User: The target is a PhnB-like domain-containing protein from Microbacterium.

Target sequence: MGFNGQAADALAFYQGVFGGKLDITRYSEMPMEEAPGEPDWVMHGQLELDNGITLMAADGPESRTSGNVEICLYGDDQAELEGLFQKLGEGGTVALPFEPAPWGSWFGQLTDRFGIVWMLEGGSAE

Starting binder: LNPDHDYEAIVTIYKDGMRMVFELKGKFAVRFIDMMLERMKEGLSPEEMTEASLDFLLYLASQPHN

Backbone model:
């Protein structure tokens, strides 16, 4: 028994609990000479809830060796994001300092003391 | 976090051989980040933090908008 449909089963279960619009795309549906992974694995599944939350899931080989949580936070206030970046980084490791990025916003990346990876982006790098 | 600011959080959880991604906008993003900051004051293990994050995301999924 493979793990095909694990993401699909989870999203269908959550749709039954929370409602929402479910869209599933499997690797077998892509016009590729050789699809990566198992053909029946979910390449991208998306459940769009009525309250505005989007839940996405995909099947793939498990190769993670650290952190079970990754968070990307986007905001519009640079000073608030910088303060948050400093607070989150206490006891952790800064991979990229919170600084102006080439694409015009501020960006930073850290791993906090729990092993959670945070990427913060926002504000205008004038 | 100031709930009047425009926030979006994309939270990825790896659990049970599955990658789950939650996209939270507006007040839901603020509520999630505020919860994370409060739970970080506790002596939780990394595994406990993962469970707390997922539990709260599912709680938020059950809430009405606004």
């Amino acid at each position: 028994m493979g793990f095909n449909g694990q993401a699909a089963d989870a999203l269908a279960f959550y749709q039954g609990v929370f409602g929402g619009k479910l869209d599933i795309t499997r690797y077998s549906e892509m016009p590729m000479e050789e699809a990566p992974g198992e053909p029946d694995w979910v390449m991208h599944g998306q459940l769009e809830l009525d309250n505005g939350i989007t839940l996405m899931a995909a099947d793939g080989p498990e190769s993670r060796t650290s952190g079970n949580v990754e968070i990307c936070l986007y905001g519009d206030d640079q000073a608030e994001l910088e303060g948050l970046f400093q607070k989150l980084g206490e006891g952790g490791t800064v991979a990229l300092p919170f600084e102006p990025a080439p694409w015009g916003s501020w960006f930073g990346q850290l791993t906090d003391r729990f092993g959670i990876v945070w990427m913060l982006e926002g504000g205008s790098a004038e | 976090l100031n709930p009047d600011h425009d926030y979006e959080a994309i939270v990825t959880i790896y659990k049970d051989g599955m990658r789950m991604v939650f996209e939270l906008k507006g007040k839901f993003a603020v509520r999630f980040i505020d919860m994370m900051l409060e739970r970080m004051k506790e002596g939780l293990s990394p595994e406990e933090m993962t469970e707390a994050s997922l539990d709260f995301l599912l709680y938020l999924a059950s809430q009405p908008h606004n």

All structures and binding outcomes here are computed predictions, not measurements.

If you try Tyr7→Ser + Gly17→Phe + Pro46→Lys in the binder, what outcome do you anticipate?

Expert: Binder Tyr7 lies against target Leu73, Gly75 and Glu80, hydrogen bonding to the last. Binder Gly17 grazes target Gln6 and Glu62, and Pro46 rests on target Phe114. A large decline is predicted, so the starting design remains the current lead. The variant cannot be placed reliably on the target. Losing the tyrosine's contacts may contribute, but the swaps cannot be separated.

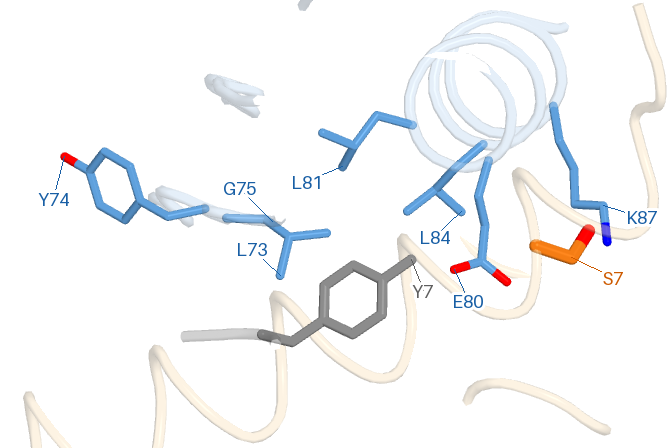
Tyr7→Ser is overlaid on the earlier pose, with the old side chain gray, the new one orange, and target residues including Leu73, Gly75 and Glu80 blue. Only one of the repeated predictions is pictured each time, with dashes for its possible hydrogen bonds; only those that persist from model to model count as bonds in the text.

User: Is predicted binding gained or reduced with Gly17→Ala + Glu23→Asn + Ala61→Glu?

Expert: Binder Gly17 sits in a loop near target Gln6, Glu23 pairs backbones with target Thr54, and helical Ala61 meets target Phe18 while its backbone bonds to target Asn51. Predicted binding is greatly reduced. No dependable pose emerges, so contacts cannot explain why, though a charge beside the nonpolar Phe18 may be costly.

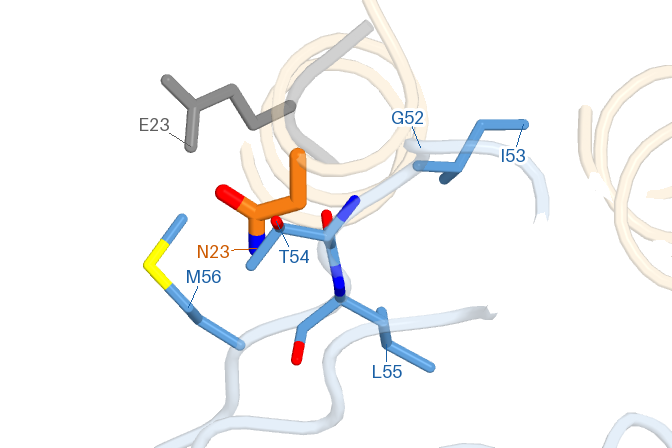
Glu23→Asn is overlaid on the earlier pose beside target Ile53, Thr54 and Met56.

User: Describe the expected binding consequence of Asp6→Val + Met40→Trp + Ala61→Ser.

Expert: Binder Asp6 bonds through its backbone to the like-charged target Asp76. Met40, in the first helix, nestles against target Leu88, Asp112 and Phe114, and Ala61 against target Phe18. The prediction is decline. Val6 removes the charge pairing, Ser61 keeps alanine's contacts, and Trp40 reaches target Lys87 and hydrogen bonds to Asp112. However, binder Met49 loses target Phe114, perhaps crowded by the larger ring.

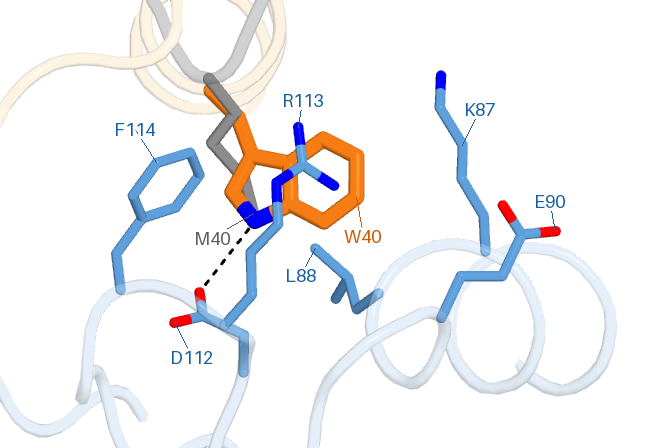
Met40→Trp is shown with target Lys87, Leu88, Asp112 and Phe114.

User: What would you anticipate from Lys15→Glu + His65→Asn?

Expert: Binder Lys15, on the first strand, has no consistent partner, while His65 in the tail leans on target Asn51. An improvement is predicted, and this becomes the current lead. Asn65 adds a hydrogen bond to the backbone of Asn51, and binder Gly17 pairs with target Gly60, though some strand packing is lost. The new bonds may help, as might the changed charge of Glu15, which still lacks a partner.

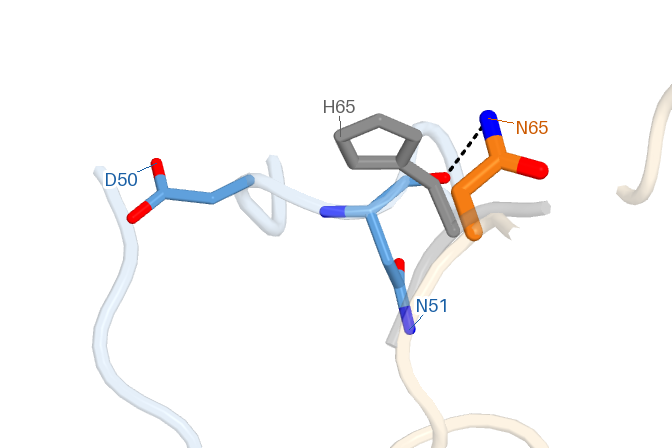
His65→Asn appears beside target Asp50 and Asn51.

User: Is Glu8→Tyr + Leu60→Ala expected to gain or lose binding?

Expert: Binder Glu8 and Leu60 make backbone hydrogen bonds to target Tyr74 and Asn51, respectively. Modelled binding is reduced. Both bonds survive and Tyr8 adds packing against Tyr74, but the bonds just gained by binder Gly17 and Asn65 disappear, which may outweigh it.

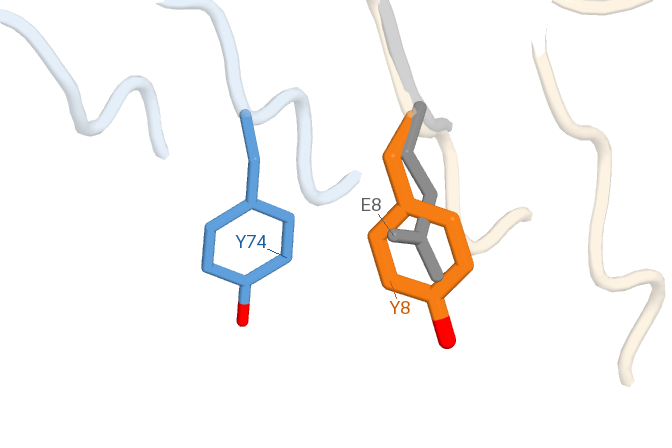
Glu8→Tyr is drawn with target Tyr74.

User: How would you sum up Met20→Lys + Leu24→Lys?

Expert: On the binder's second strand, Met20 brushes target Met56 and Ala57, and Leu24 presses against target Ile53. The prediction is a steep decline, with no trustworthy placement of the binder. Burying charges against this nonpolar strand is a plausible cause, though either lysine could be responsible.

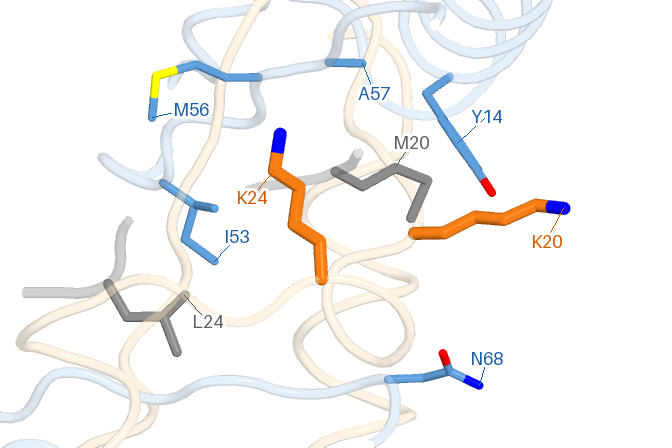
Met20→Lys + Leu24→Lys is overlaid on the earlier pose near target Tyr14, Ile53, Met56 and Ala57.

User: What do you expect from His5→Ser + Arg31→Glu + Ser53→Ile?

Expert: Binder His5 touches target Asp77 and hydrogen bonds to target Glu80. The binder's helical Arg31 and Ser53 make no lasting contact. Predicted binding improves, and these swaps join the current lead. Ser5 keeps only faint contacts, Glu31 has no steady partner, and binder Ile53 skims target Val69 and Ile116. Binder Leu1 also gains target Leu84. Extra nonpolar contact may help, but these modest changes do not clearly explain the gain.

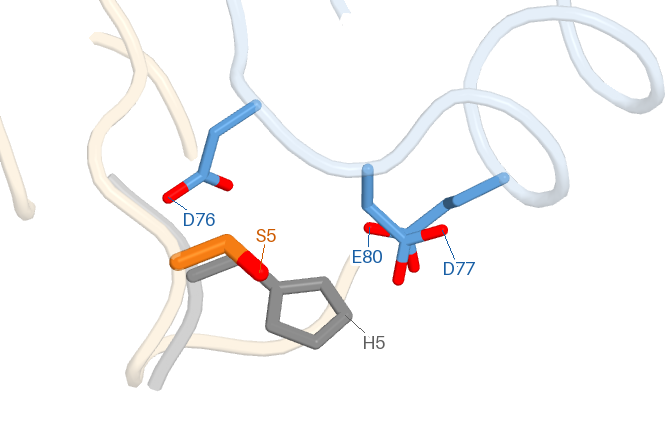
His5→Ser is shown near target Asp76, Asp77 and Glu80.

User: Is modelled binding gained or reduced with Ile10→Thr + Glu23→Gln?

Expert: Binder Ile10 pairs backbones with target Cys72 and lies against target Tyr74, while Glu23 pairs with target Thr54. Predicted binding is about unchanged, so neither swap is kept. The Tyr74 packing goes but both pairings persist, suggesting that the backbone matters most at these positions.

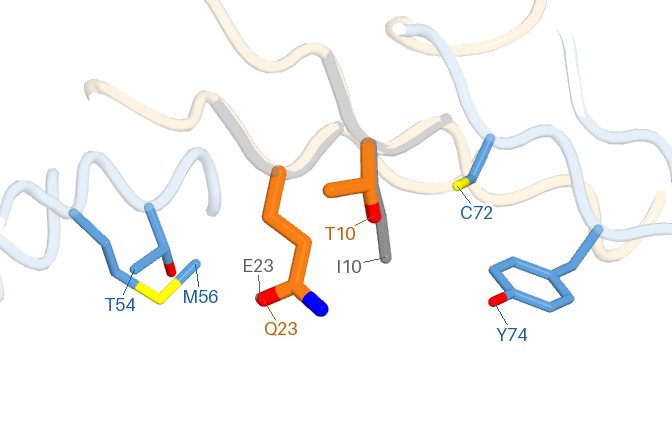
Ile10→Thr + Glu23→Gln appears with target Thr54, Met56, Cys72 and Tyr74.

User: Briefly, what follows from Phe32→Leu + Ile53→Leu?

Expert: Binder Phe32 rests on target Ile71, and binder Ile53 skims target Val69 and Ile116. Essentially no change is predicted. Leu32 loses steady contact, while Leu53 lightly meets target Val69 and Ile71. The aromatic ring seems dispensable, at least in this combination.

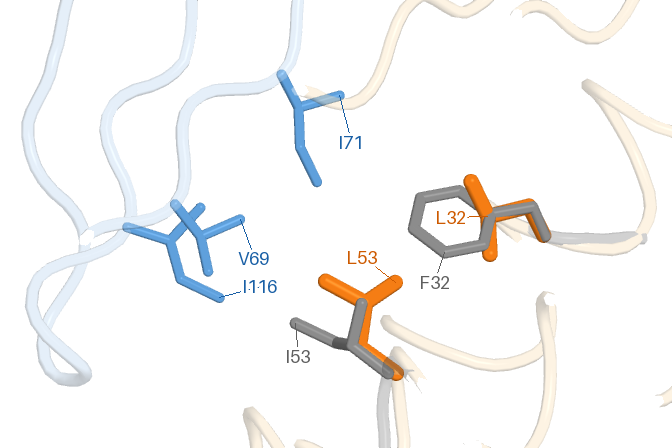
Phe32→Leu + Ile53→Leu is drawn with target Val69, Ile71 and Ile116.

User: If you try Met18→Tyr + Met36→Leu, what do you anticipate?

Expert: Binder Met18 covers target Gln6, Ala7 and Ala10, and Met36 meets target Trp118. Binding is expected to stay about the same. Both replacements keep those partners, so these sites appear to accept other side chains offering nonpolar surface.

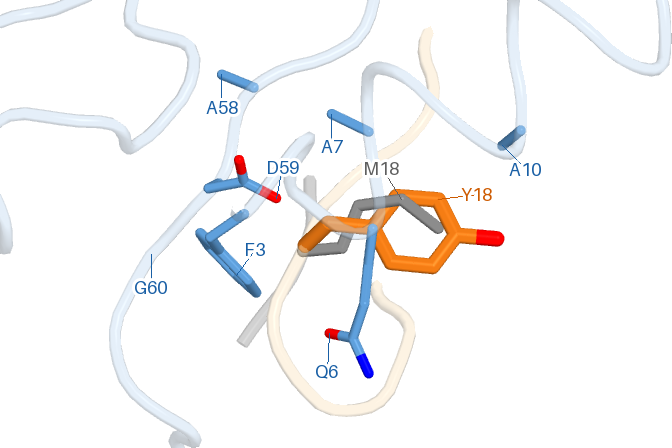
Met18→Tyr is shown with target Phe3, Gln6, Ala7 and Ala10.

User: Does predicted binding rise or fall with Tyr7→Phe + Leu44→Phe + Ser62→Gly?

Expert: Binder Tyr7 lies on target Leu73 and Gly75 and bonds to Glu80. Leu44 grazes target Phe114, and Ser62 contacts target Phe18. Predicted binding holds roughly level. Phe7 loses the hydrogen bond but keeps the packing and adds target Leu84, suggesting that the ring matters more than the hydroxyl. Phe44 and Gly62 make only glancing contacts.

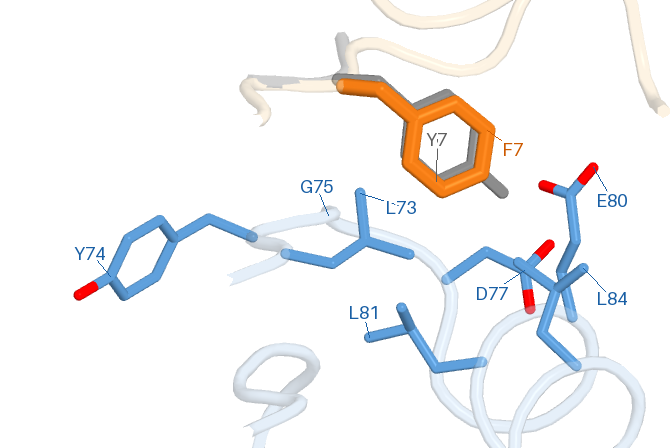
Tyr7→Phe appears among target Leu73, Gly75, Glu80 and Leu84.

User: What is the consequence of Asp6→Asn + Asp16→Gly?

Expert: These binder loop residues make only light contact, Asp6 around target Asp76 and Asp16 with target Phe3 and Ser66. The predicted effect is essentially none. Both replacements remain on the fringe of the interface, which probably explains the tolerance.

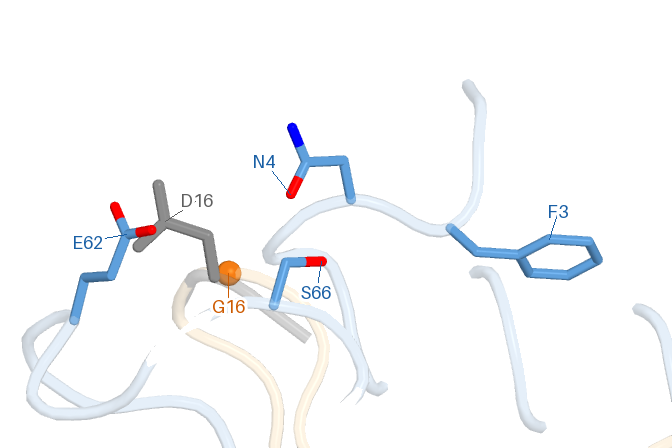
Asp16→Gly is drawn near target Phe3, Glu62 and Ser66.

User: What would you expect from a round with Glu8→Arg + Met40→Gln + Ala61→Lys?

Expert: Binder Glu8 pairs with target Tyr74, and Met40 sits among target Leu88, Asp112, Arg113 and Phe114. Ala61 contacts target Phe18 and Asn51. A large decline is predicted. Arg8 keeps its pairing, but Gln40 trades packing for hydrogen bonds to the target backbone at Lys87 and Leu88. Lys61 loses the Asn51 bond and lies against target Tyr14, Phe18 and Ile53. Polar groups probably suit these greasy patches poorly.

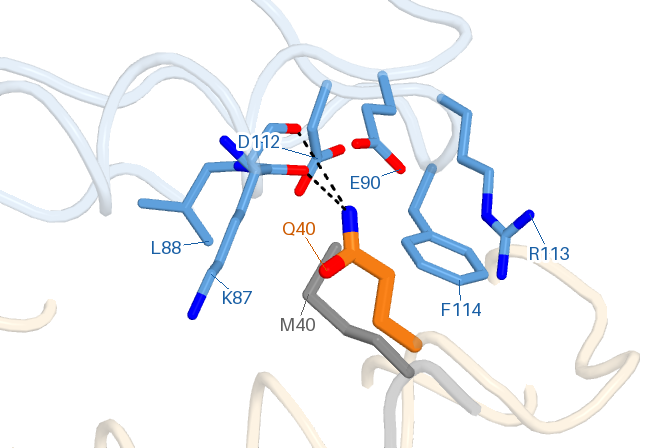
Met40→Gln is shown with target Lys87, Leu88, Arg113 and Phe114.

User: Is predicted binding gained or reduced with Glu23→Pro + Ile53→Met?

Expert: Binder Glu23 pairs backbones with target Thr54, and binder Ile53 just reaches target Val69 and Ile116. Computed binding is reduced. Met53 settles against Val69, and Pro23 touches target Thr54 and Met56 but loses the pairing. Proline lacks an amide hydrogen and fits strands poorly, making it the likelier cause.

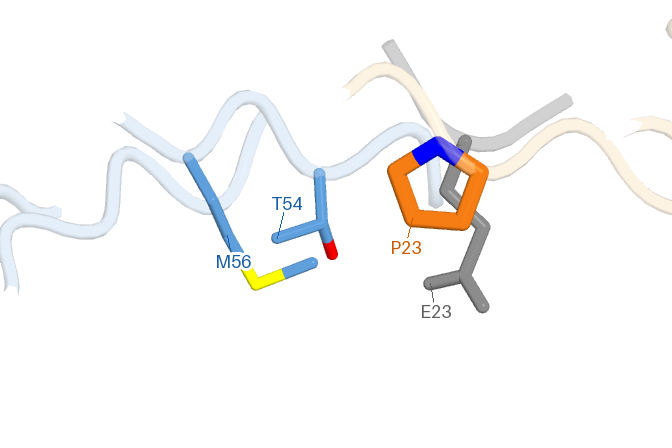
Glu23→Pro appears beside target Thr54 and Met56.

User: Sum up the effect of Ser62→Thr + Pro64→Lys.

Expert: Binder Ser62 rests on target Phe18, and Pro64 brushes target Asn51. The prediction is no real change. Thr62 preserves the Phe18 contact and Lys64 finds no regular partner, so little seems to be gained or lost.

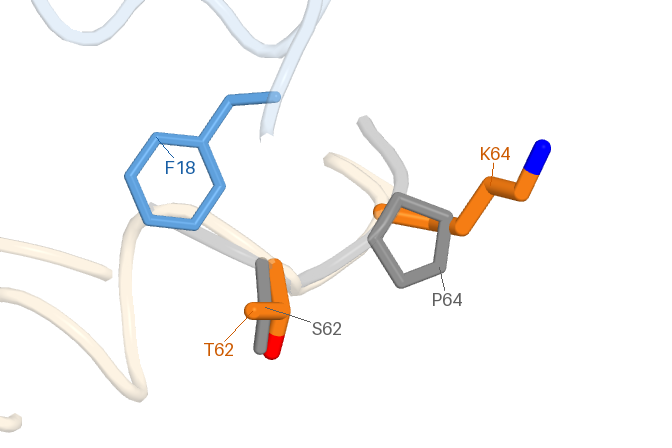
Ser62→Thr + Pro64→Lys is drawn with target Phe18.

User: What outcome do you anticipate for Leu60→Phe + Ala61→Gly + Ser62→Ala?

Expert: The backbones of binder Leu60 and Ala61 bond to target Asn51, while Ala61 and Ser62 lie against target Phe18. Predicted binding falls sharply. Phe60 reaches target Ile53 and Ala62 keeps Phe18, but Gly61 makes only faint contact and those Asn51 bonds vanish. Binder Tyr14 also loses its bond to target Glu70. Glycine may loosen the helix end, although this round does not isolate it.

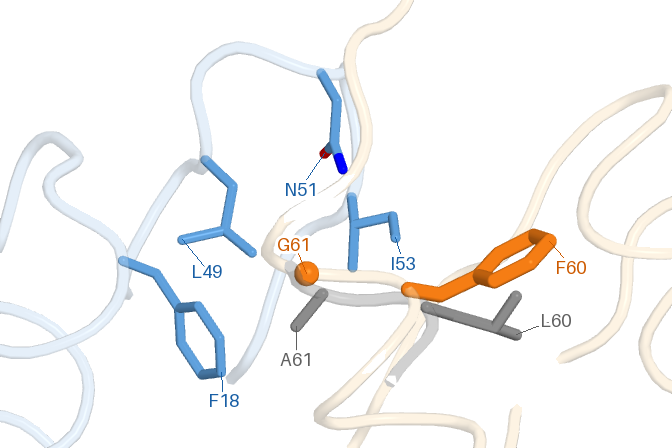
Leu60→Phe + Ala61→Gly is shown with target Phe18, Leu49, Asn51 and Ile53.

User: Does predicted binding go up or down with Asn2→Ala + Gly17→Glu + Ala61→Asn?

Expert: Binder Asn2, Gly17 and Ala61 bond through their backbones to target Glu80, Gly60 and Asn51, respectively, and Ala61 also meets target Phe18. Predicted binding is lower. Those contacts persist, while Glu17 adds target Trp41 and Asn61 adds target Leu49, so the contacts do not explain the decline.

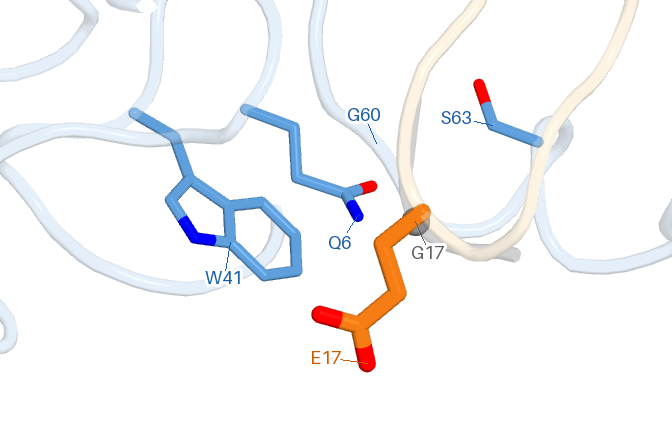
Gly17→Glu appears with target Gln6, Trp41 and Gly60.

User: Which design comes out best?

Expert: The current lead, carrying His5→Ser + Lys15→Glu + Arg31→Glu + Ser53→Ile + His65→Asn, is predicted to bind far better than the start, with a confidently modelled interface.

Its sequence is: LNPDSDYEAIVTIYEDGMRMVFELKGKFAVEFIDMMLERMKEGLSPEEMTEAILDFLLYLASQPNN

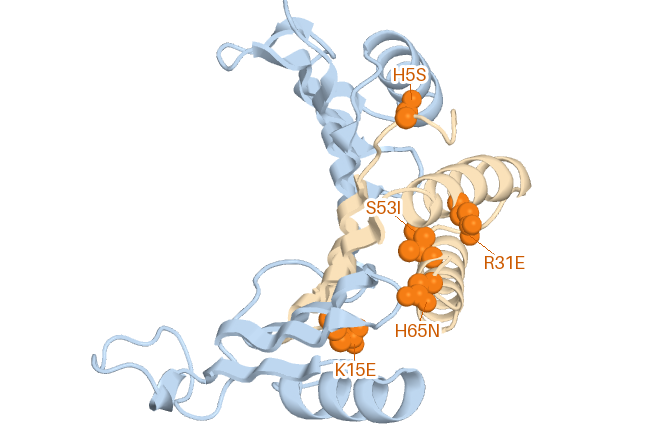
The whole final complex shows the target in pale blue and the binder in pale orange, with side chains that differ from the start as orange spheres.

User: What does this target want from a binder?

Expert: The predictions favor backbone pairing along both binder strands: residues 8 to 14 with the target's stretch from Tyr74 to Gly67, and residues 17 to 23 with its stretch from Gly60 to Thr54. Binder positions 10 and 23 tolerate polar swaps that preserve this pairing, whereas proline at 23 looks unsuitable.

They also favor nonpolar packing around those strands. That means an aromatic ring at binder position 7 against target Leu73, hydrophobic residues at 20 and 24 against target Tyr14 and Ile53, methionine at 40 against target Leu88 and Phe114, and alanine at 61 against target Phe18. Nearby, the binder's backbone and Asn65 supply hydrogen bonds to the target's Asp50 and Asn51 loop.

The predictions argue against putting charges into those nonpolar patches. Every variant replacing binder Gly17, Met40 or Ala61 also fares worse, though always alongside other swaps, so keeping them is the cautious choice. Added contacts alone do not ensure better predicted binding, especially when existing hydrogen bonds or packing are lost.